RNase H cuts the RNA strand of RNA–DNA hybrids with the help of metal ions held by a cluster of acidic residues, and this bacterial enzyme is the target here. The site poses a mixed chemical problem. At one end lie the target's acids D8, E50, D72 and D136, which call for positive charge. At the other lie its tryptophans W83 and W87, broad aromatic surfaces that suit greasy or aromatic partners, with the basic residues K78, K90, K94 and R124 around the edges. A binder has to satisfy all of this at once.

The binder is a 94-residue minibinder that meets the site mainly through its second and third helices. Everything said here about structure or binding is computed, a model's forecast and not a laboratory measurement. Each trial changes the parent, meaning the best design so far.

Target sequence: MEVELYCDGACLGNPGPGGWAYLLRVRTDAGPKEKEAAGAEKATTNNRMELMGAIMGLRALTRPCTVDLYCDSQYVVKGIQSWIKGWKAKGWRKADGKPVLNEELWRELDAQVARHKVTAHWVRGHAGHPENERVDRLASDAAKGVA

Starting binder sequence: DKLQRLKRLFVRYIRKFVKRLLEENEKEDKKGKVKDDGEAVYRFKKRAFRLISWLEGLEDNDVTLSDIEIVLEEFPELIELLKEVIREYKRNRV

The two are predicted to dock like this:
């Protein structure tokens, strides 16, 4: 099953109140079907919320899918495309021996990516991508709700 | 070794740059120059937070020339900062 996943995170401070959101879209013979969700945390960081958006979007899929993931976070996109392989090979350790930052979320994202066939695409923020603007607003509203 | 030193200098300069931008935005907000435009303040903070996010990824990984190109494409205002980092690196060579 081919799925589009749009995800984003937002924070009102870093650290501070934050929110995550996703939009899933599946094309069917009867037209597109969509599912969206959002969540919030009172004290978090921007990177953690961007990761949560991707994690929660993939977790919502109940079976293995072919997923095109769209995100305006180079942190998330580069992680999926490249950095996770290197981190796994090095035992999730940086060159100085310390754990990779946000390791627990990266491990969860890796597990979710492994359940599916995921291709990550970077999109420039506020450049006319209505789905990404929608998830940005959902994430921002969620963050404001716990501020 | 040489590339890693340059990376560390660049990261340190970017962190200072972001800290200064966030402090200046807070001062202008208190003066009322940015009040009531929650969208503009939000967009500014989100752009700064994305740069911090990018820096955290770079600190955890080996920096490539492609990574530097992508950062400069997204944040062209960093070009002058990179030039300053390069000048400082040259002054400190043996």
């Amino acid at each position: 099953m081919e799925v589009e996943l749009y995800c984003d995170g937002a924070c009102l401070g870093n650290p501070g109140p934050g929110g995550w959101a996703y939009l899933l879209r599946v094309r069917t013979d009867a037209g597109p079907k969509e599912k969206e969700a959002a969540g919030a945390e009172k004290a978090t960081t921007n990177n953690r919320m961007e990761l949560m958006g991707a994690i929660m979007g993939l977790r919502a899929l109940t079976r293995p899918c072919t997923v095109d993931l769209y995100c305006d976070s180079q942190y998330v996109v580069k992680g999926i495309q490249s950095w996770i392989k290197g981190w796994k090979a090095k035992g999730w350790r940086k060159a100085d021996g310390k754990p990779v930052l946000n390791e627990e979320l990266w491990r969860e994202l890796d597990a979710q990516v492994a359940r599916h066939k995921v291709t990550a695409h970077w999109v420039r923020g506020h450049a006319g991508h209505p789905e990404n603007e929608r998830v940005d607003r959902l994430a921002s509203d969620a963050a404001k709700g716990v501020a | 070794d040489k590339l890693q030193r340059l990376k560390r200098l660049f990261v340190r300069y970017i962190r200072k740059f972001v800290k200064r931008l966030l402090e200046e935005n807070e001062k202008e907000d208190k003066k009322g120059k940015v009040k009531d435009d929650g969208e503009a303040v939000y967009r500014f903070k989100k752009r700064a937070f994305r740069l911090i996010s990018w820096l955290e990824g770079l600190e955890d990984n080996d920096v490539t020339l492609s990574d530097i190109e992508i950062v400069l494409e997204e944040f062209p205002e960093l070009i002058e900062l990179l030039k300053e980092v390069i000048r400082e690196y040259k002054r400190n060579r043996v």

## Trial 1: position 54

What happens when the large aromatic side chain on the binder's helix 2 is exchanged for a smaller one, W to F at position 54?

The mutant is expected to be a much stronger binder, and it becomes the new parent. W54 lies against the target's Q74, K78 and W83, and F54 touches the same three residues. Elsewhere, the binder's K45 gains a hydrogen bond to the backbone of the target's L12, while S53 reaches Y75 and D60 reaches V100. A plausible reading is that the smaller ring keeps the aromatic contact while easing the fit around it.

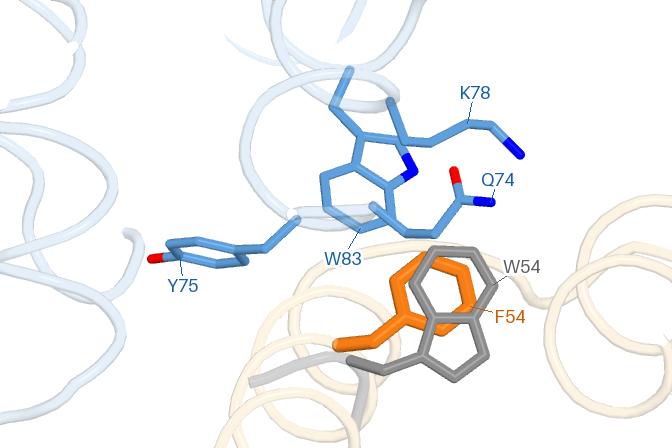
W to F at position 54, with the old side chain in gray, the new one in orange and the target's Q74, Y75, K78 and W83 in blue. Here and below, any dashes link polar atoms that lie close in one sampled model; the text goes by what most predictions agree on, which may be fewer bonds.

## Trial 2: position 73

Helix 3 of the binder carries an acid close to the target's R124. Does its charge matter, if the mutation is E to N at position 73?

Predicted binding is essentially unchanged, and the parent stays as it was. E73 has only a marginal contact with R124, and N73 has much the same. The contact is probably too slight for the loss of a negative charge to count.

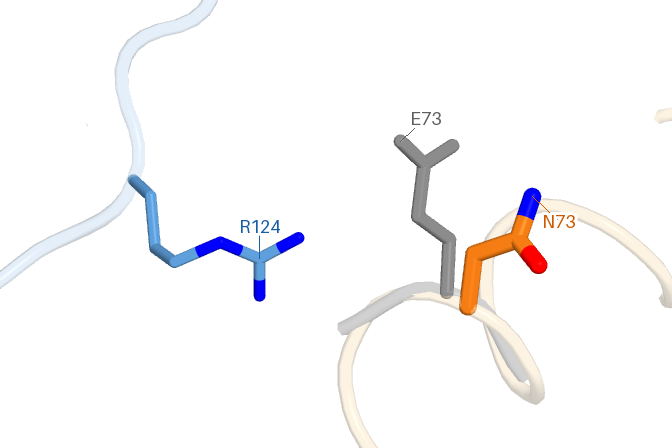
E to N at position 73, shown with the target's R124.

## Trial 3: position 56

On helix 2, how does the interface respond to a reversal of charge, E to K at position 56?

This mutant ranks far lower than the parent, which is kept. E56 forms a hydrogen bond with the target's N47 and also touches L101. With K56 the model no longer settles on a reliable placement of the binder, so there are no new contacts to compare. Swapping negative for positive charge may be what this spot rejects, but the prediction doesn't show how.

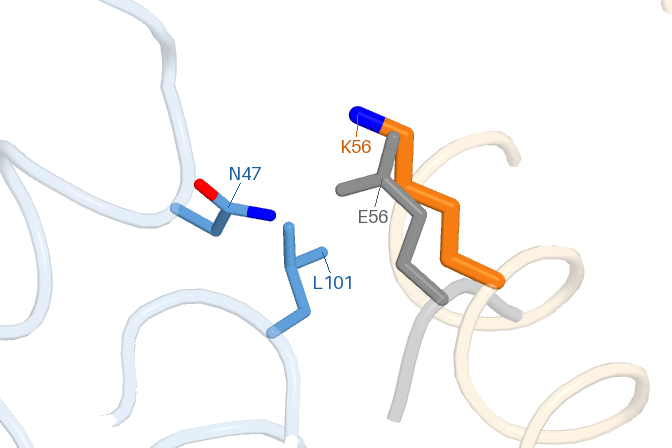
E to K at position 56, with the variant laid onto the earlier design's pose beside the target's N47 and L101.

## Trial 4: positions 11, 45, 57 and 66

Four mutations arrive together: V to K at position 11 on helix 1, K to E at position 45 and G to I at position 57 on helix 2, and S to E at position 66 on helix 3. What do they do as a set?

Predicted binding is greatly reduced, and none of the four is carried forward. In the parent, K45 makes a hydrogen bond to the backbone of the target's L12, and G57 lies at the fringe of Y75 and W83. V11 and S66 have no lasting contact with the target. The variant has no dependable pose, so the contacts can't explain the drop, and the blame can't be assigned to any one mutation.

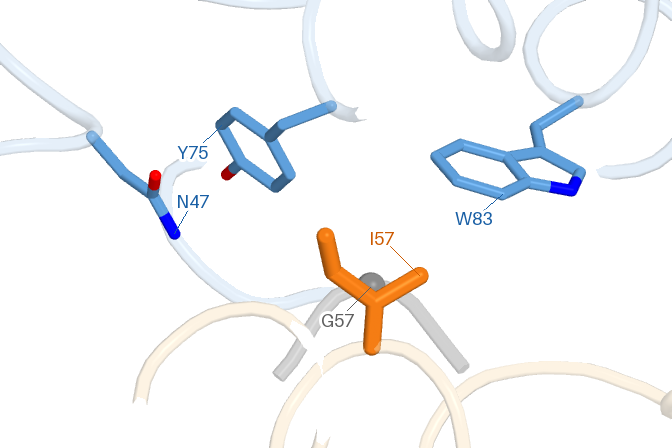
G to I at position 57, shown with the target's N47, Y75 and W83.

## Trial 5: position 58

Would a polar side chain of similar size serve as well as a greasy one, with L to Q at position 58 on helix 2?

The mutant is expected to be a far weaker binder, so the parent keeps its leucine. L58 makes a light contact with the target's W83. With Q58 the predicted placement becomes unreliable. Polarity beside a tryptophan is a likely cause, although so light a contact doesn't by itself account for so large a fall.

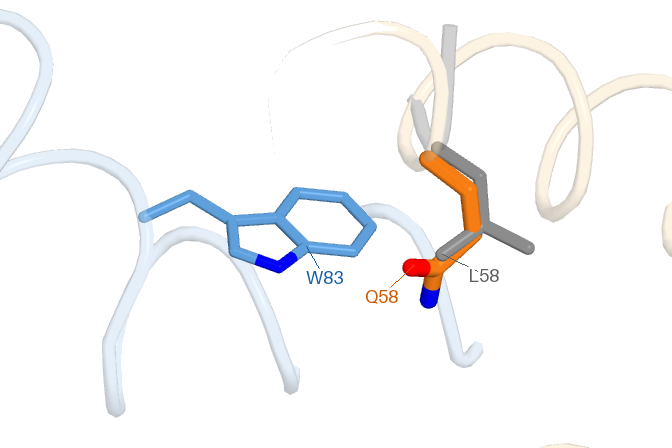
L to Q at position 58, shown with the target's W83.

## Trial 6: position 46

Helix 2 points a lysine at the target's acidic cluster. Can a shorter, neutral side chain stand in for it, K to N at position 46?

The mutant ranks lower, and the parent is unchanged. K46 forms salt bridges with the target's D8 and D136 and a hydrogen bond to the backbone of G9. N46 keeps only faint contact with D136 and H126. The binder's R43 also loses its hydrogen bond to H126, and D60 its contact with V100. Asparagine carries no charge, so it can't replace the salt bridges, which probably explains much of the loss.

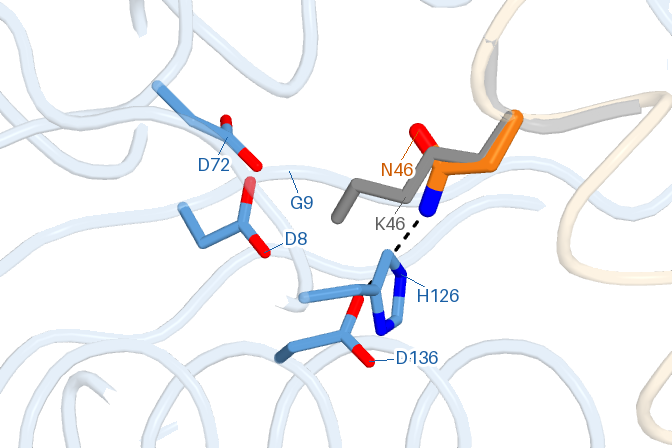
K to N at position 46, shown with the target's D8, G9, D72, H126 and D136.

## Trial 7: positions 10, 50, 53 and 61

Another group of four: F to L at position 10 on helix 1, R to N at position 50 and S to G at position 53 on helix 2, and N to F at position 61 in the loop that follows. Where does this combination leave the design?

Predicted binding is improved, and all four mutations pass into the new parent. R50 had a salt bridge with the target's D72, whereas N50 hydrogen-bonds to N46 and to both the side chain and backbone of D72. S53 gives up its side-chain hydrogen bonds to N46 and N47, but G53 still bonds to N47 through its own backbone. N61 touched W83 and W87, with a hydrogen bond to W87; F61 covers W83, G86 and W87. Position 10 has no lasting target contact before or after.

Around them, the binder's D60 gains hydrogen bonds to W87 and K90, and K46 trades its salt bridge with D136 for one with E50. The added aromatic surface near the tryptophans may help, but the gain belongs to the group.

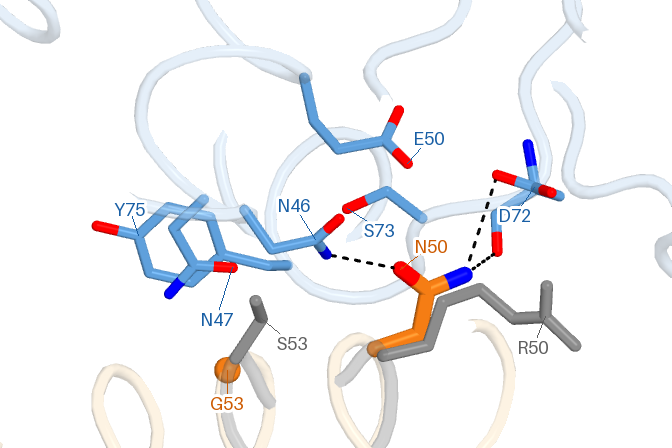
R to N at position 50 and S to G at position 53, shown with the target's N46, N47, E50, D72, S73 and Y75.

## Trial 8: position 43

Is a positive charge needed next to the target's H126? The mutation is R to L at position 43 on helix 2.

It makes no real difference to predicted binding, and the parent stands. R43 rests against H126, and L43 does the same. Contact alone seems to be enough here, with the charge adding little.

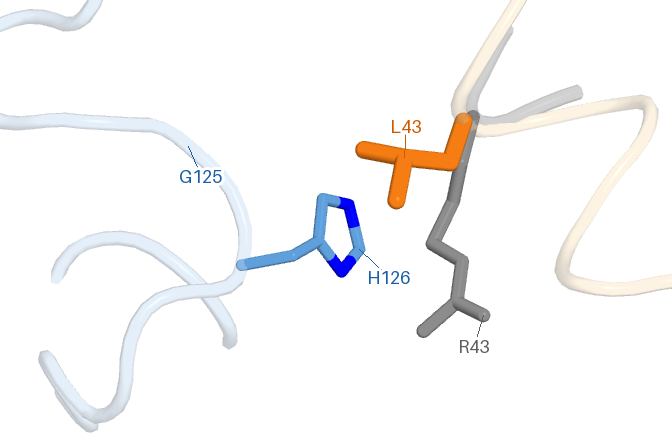
R to L at position 43, shown with the target's G125 and H126.

## Trial 9: position 58 again

What if the leucine at position 58 gives way to a long, charged side chain, L to R?

Predicted binding is sharply reduced, and L58 stays. In the current parent, L58 sits against the target's W83; with R58 the model finds no placement it can trust. Together with the glutamine result, this suggests that the position needs a greasy side chain, since both polar replacements fail.

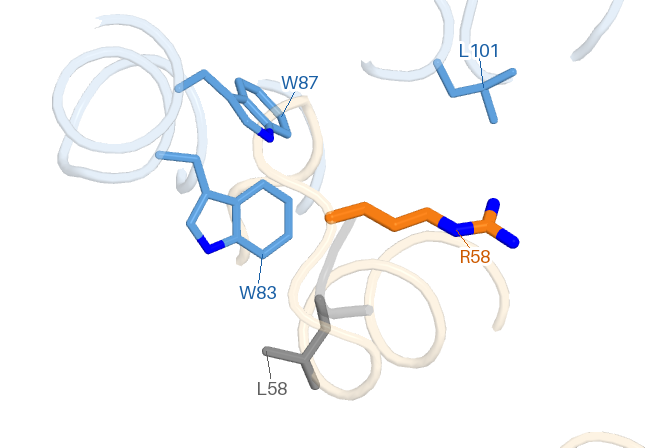
L to R at position 58, with the variant laid onto the earlier design's pose beside the target's W83, W87 and L101.

## Trial 10: positions 56, 60, 61 and 74

How does the design take four modest swaps at once: E to M at position 56 and D to E at position 60 on helix 2, F to L at position 61 in the loop, and E to D at position 74 on helix 3?

The combination ranks far below the parent and is dropped. D60 loses its hydrogen bonds to the target's W87 and K90; E60 keeps contact with K94 and bonds to the backbone of L101 instead. L61 touches W83 but no longer G86 or W87. M56 retains only a slight contact with L101, D74 still grazes W122, and the binder's E73 loses a salt bridge with R124. Weaker coverage of W87 may contribute, but the set can't say which mutation costs most.

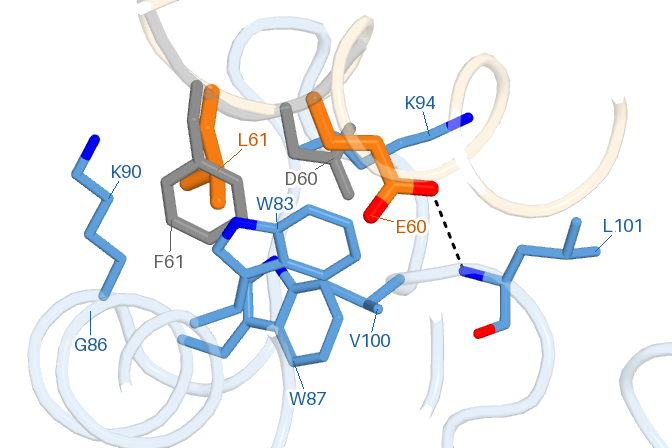
D to E at position 60 and F to L at position 61, shown with the target's W83, G86, W87, K90, K94, V100 and L101.

## Trial 11: positions 42, 43, 54 and 57

Four changes on helix 2 come together: Y to D at position 42, R to H at position 43, F to T at position 54 and G to W at position 57. Can new contacts make up for old ones?

The variant is expected to be a much weaker binder, and the parent remains. W57 gains a great deal, touching the target's Y75, W83, W87, V100, L101 and W106. But the whole binder shifts. D42 loses Y42's contacts with D136 and S140, T54 only brushes Q74 and Y75, L58 leaves W83, and D60 loses its bonds to W87 and K90. H43 still meets H126. An acid facing the acidic D136 is one likely problem among several, and no single change can be blamed.

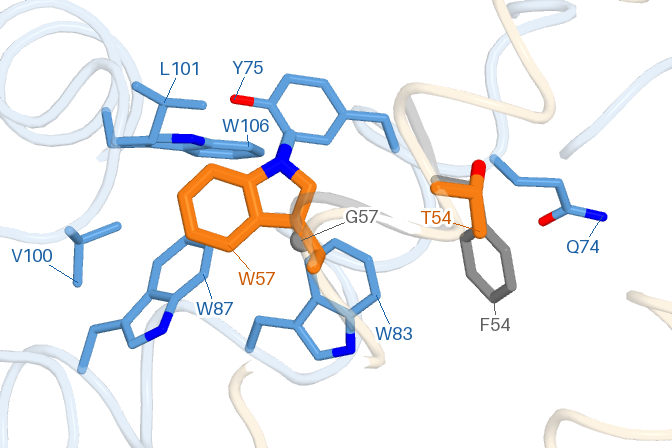
G to W at position 57 and F to T at position 54, shown with the target's Q74, Y75, W83, W87, V100, L101 and W106.

## Trial 12: position 61 alone

One mutation from an earlier group now stands by itself: F to L at position 61. How much does the aromatic ring matter?

Predicted binding is reduced, and F61 is retained. L61 still touches the target's W83 but gives up G86 and W87. Nearby, D60 loses its hydrogen bonds to W87 and K90 and gains a salt bridge with K94. Leucine is greasy but not aromatic, and it probably covers the paired tryptophans less well.

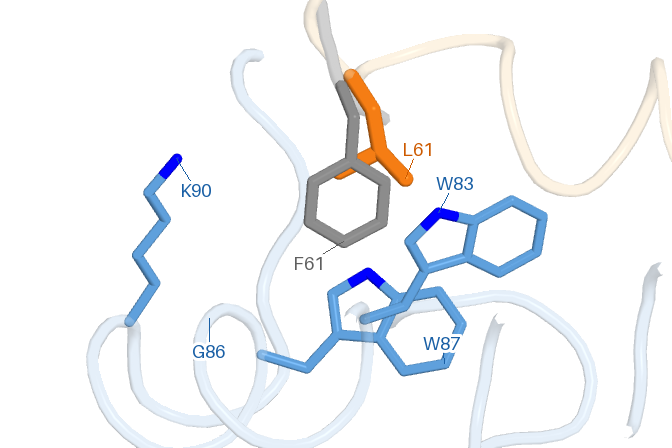
F to L at position 61, shown with the target's W83, G86, W87 and K90.

## Trial 13: positions 42, 56, 57 and 60

What follows from replacing Y with L at position 42, E with W at position 56, G with R at position 57 and D with W at position 60, all on helix 2?

This set ranks far lower, and the parent goes on without it. At stake are Y42's hydrogen bond to the target's D136, E56's light touch on N47 and L101, G57's place near Y75, W83 and W87, and D60's bonds to W87 and K90. The variant yields no trustworthy pose, so its contacts can't explain the result or separate the four.

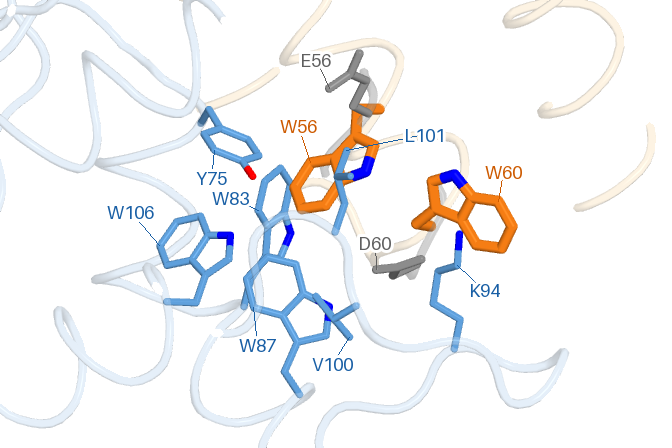
D to W at position 60 and E to W at position 56, with the variant laid onto the earlier design's pose beside the target's Y75, W83, W87, K94, V100, L101 and W106.

## Trial 14: position 43 again

Does a small polar side chain next to the target's H126 change the picture, with R to N at position 43?

Predicted binding holds level, so the parent is not replaced. N43 keeps the contact with H126 and adds a hydrogen bond to it, yet the ranking hardly moves. Leucine gave the same outcome, so the position appears tolerant of both polar and greasy side chains.

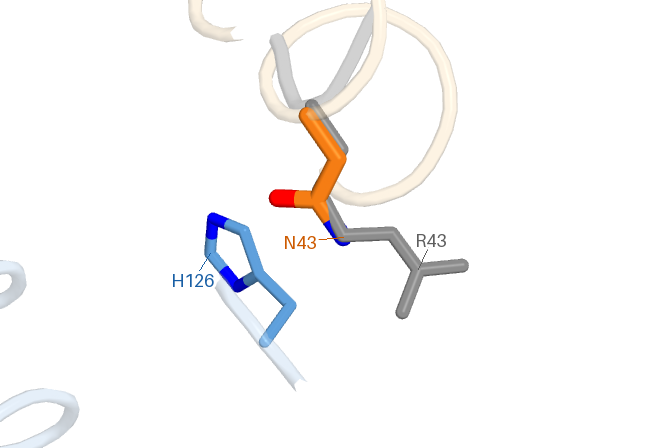
R to N at position 43, shown with the target's H126.

## Trial 15: position 57 alone

Glycine has no side chain to offer. Is there room for one if G becomes E at position 57?

The mutant is expected to be a far weaker binder, and G57 stays. E57 actually makes fuller contact with the target's Y75 and W83 than glycine does. Meanwhile the backbone hydrogen bond from G53 to N47 disappears, as do D60's bonds to W87 and K90. The added bulk probably disturbs a close fit, costing more than the new contact returns.

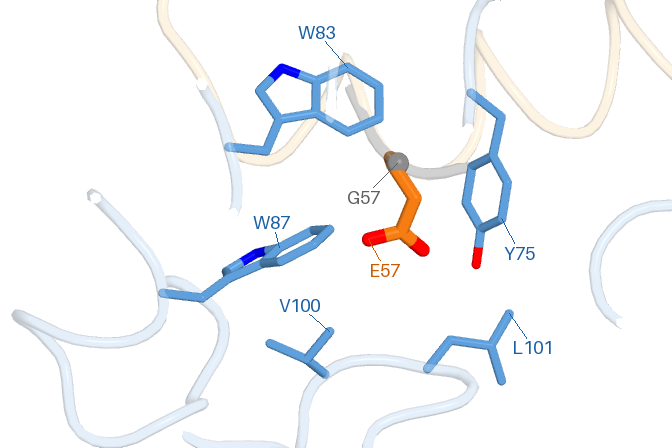
G to E at position 57, shown with the target's Y75, W83, W87, V100 and L101.

## Trial 16: position 42 alone

The tyrosine near the acidic cluster now changes by itself, Y to R at position 42. Which side chain suits the target's D136 better?

The arginine mutant ranks higher than the parent and replaces it. Y42 hydrogen-bonds to D136 and touches S140, while R42 forms a salt bridge with D136. On helix 3, E74 gains a salt bridge with the target's R124 as E73 loses a backbone hydrogen bond to it. One cost is that the binder's R47 now sits near R124, like charge beside like. Opposite charges at D136 are the likeliest source of the gain.

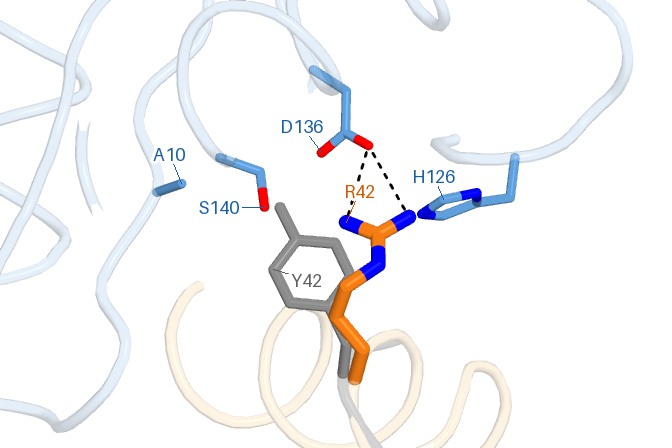
Y to R at position 42, shown with the target's A10, H126, D136 and S140.

## The final design

This last parent is the best design overall, and it ranks far higher than the starting binder. It carries F10L, Y42R, R50N, S53G, W54F and N61F.

Final binder sequence: DKLQRLKRLLVRYIRKFVKRLLEENEKEDKKGKVKDDGEAVRRFKKRAFNLIGFLEGLEDFDVTLSDIEIVLEEFPELIELLKEVIREYKRNRV

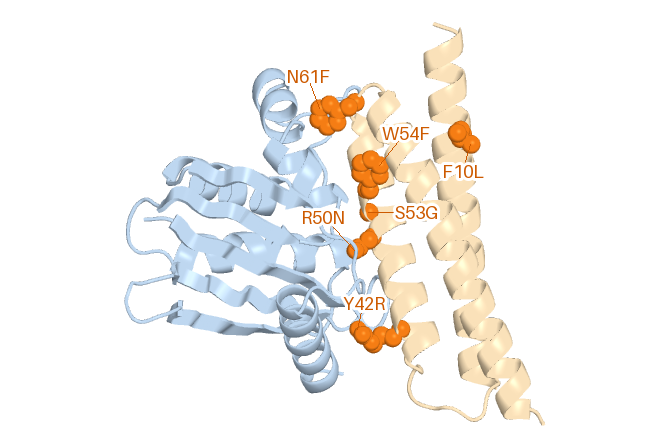
The whole final complex, with the target in pale blue, the binder in pale orange and the side chains that differ from the start as orange spheres.

## What this target wants from a binder

At the acidic end, the predictions favor positive charge. K46 answers the target's acids, and neutral asparagine there is predicted to be worse. Arginine at position 42 is preferred to tyrosine; aspartate and leucine appeared there only in failing groups, so their own effects are unknown.

At the tryptophan end, they favor greasy and aromatic side chains of the right size. Phenylalanine beats tryptophan at position 54, and phenylalanine beats leucine at position 61. Position 58 should stay leucine, since glutamine and arginine both fail.

Between these ends, the fit looks tight. Glycine is favored at position 57: glutamate fails alone, and isoleucine, tryptophan and arginine appear only in failing groups. Glutamate is favored over lysine at position 56. D60, with its bonds to W87 and K90, looks worth keeping, though it was never changed alone. Asparagine at position 50 and glycine at position 53 arrived in an improving group, so their separate value is unproven.

Positions 43 and 73 are forgiving, and offer room for changes made for other reasons. What the predictions warn against most clearly is polar or charged side chains at position 58, bulk at position 57, and the loss of positive charge at position 46. They also caution that a new contact is no gain if it disturbs the ones already in place.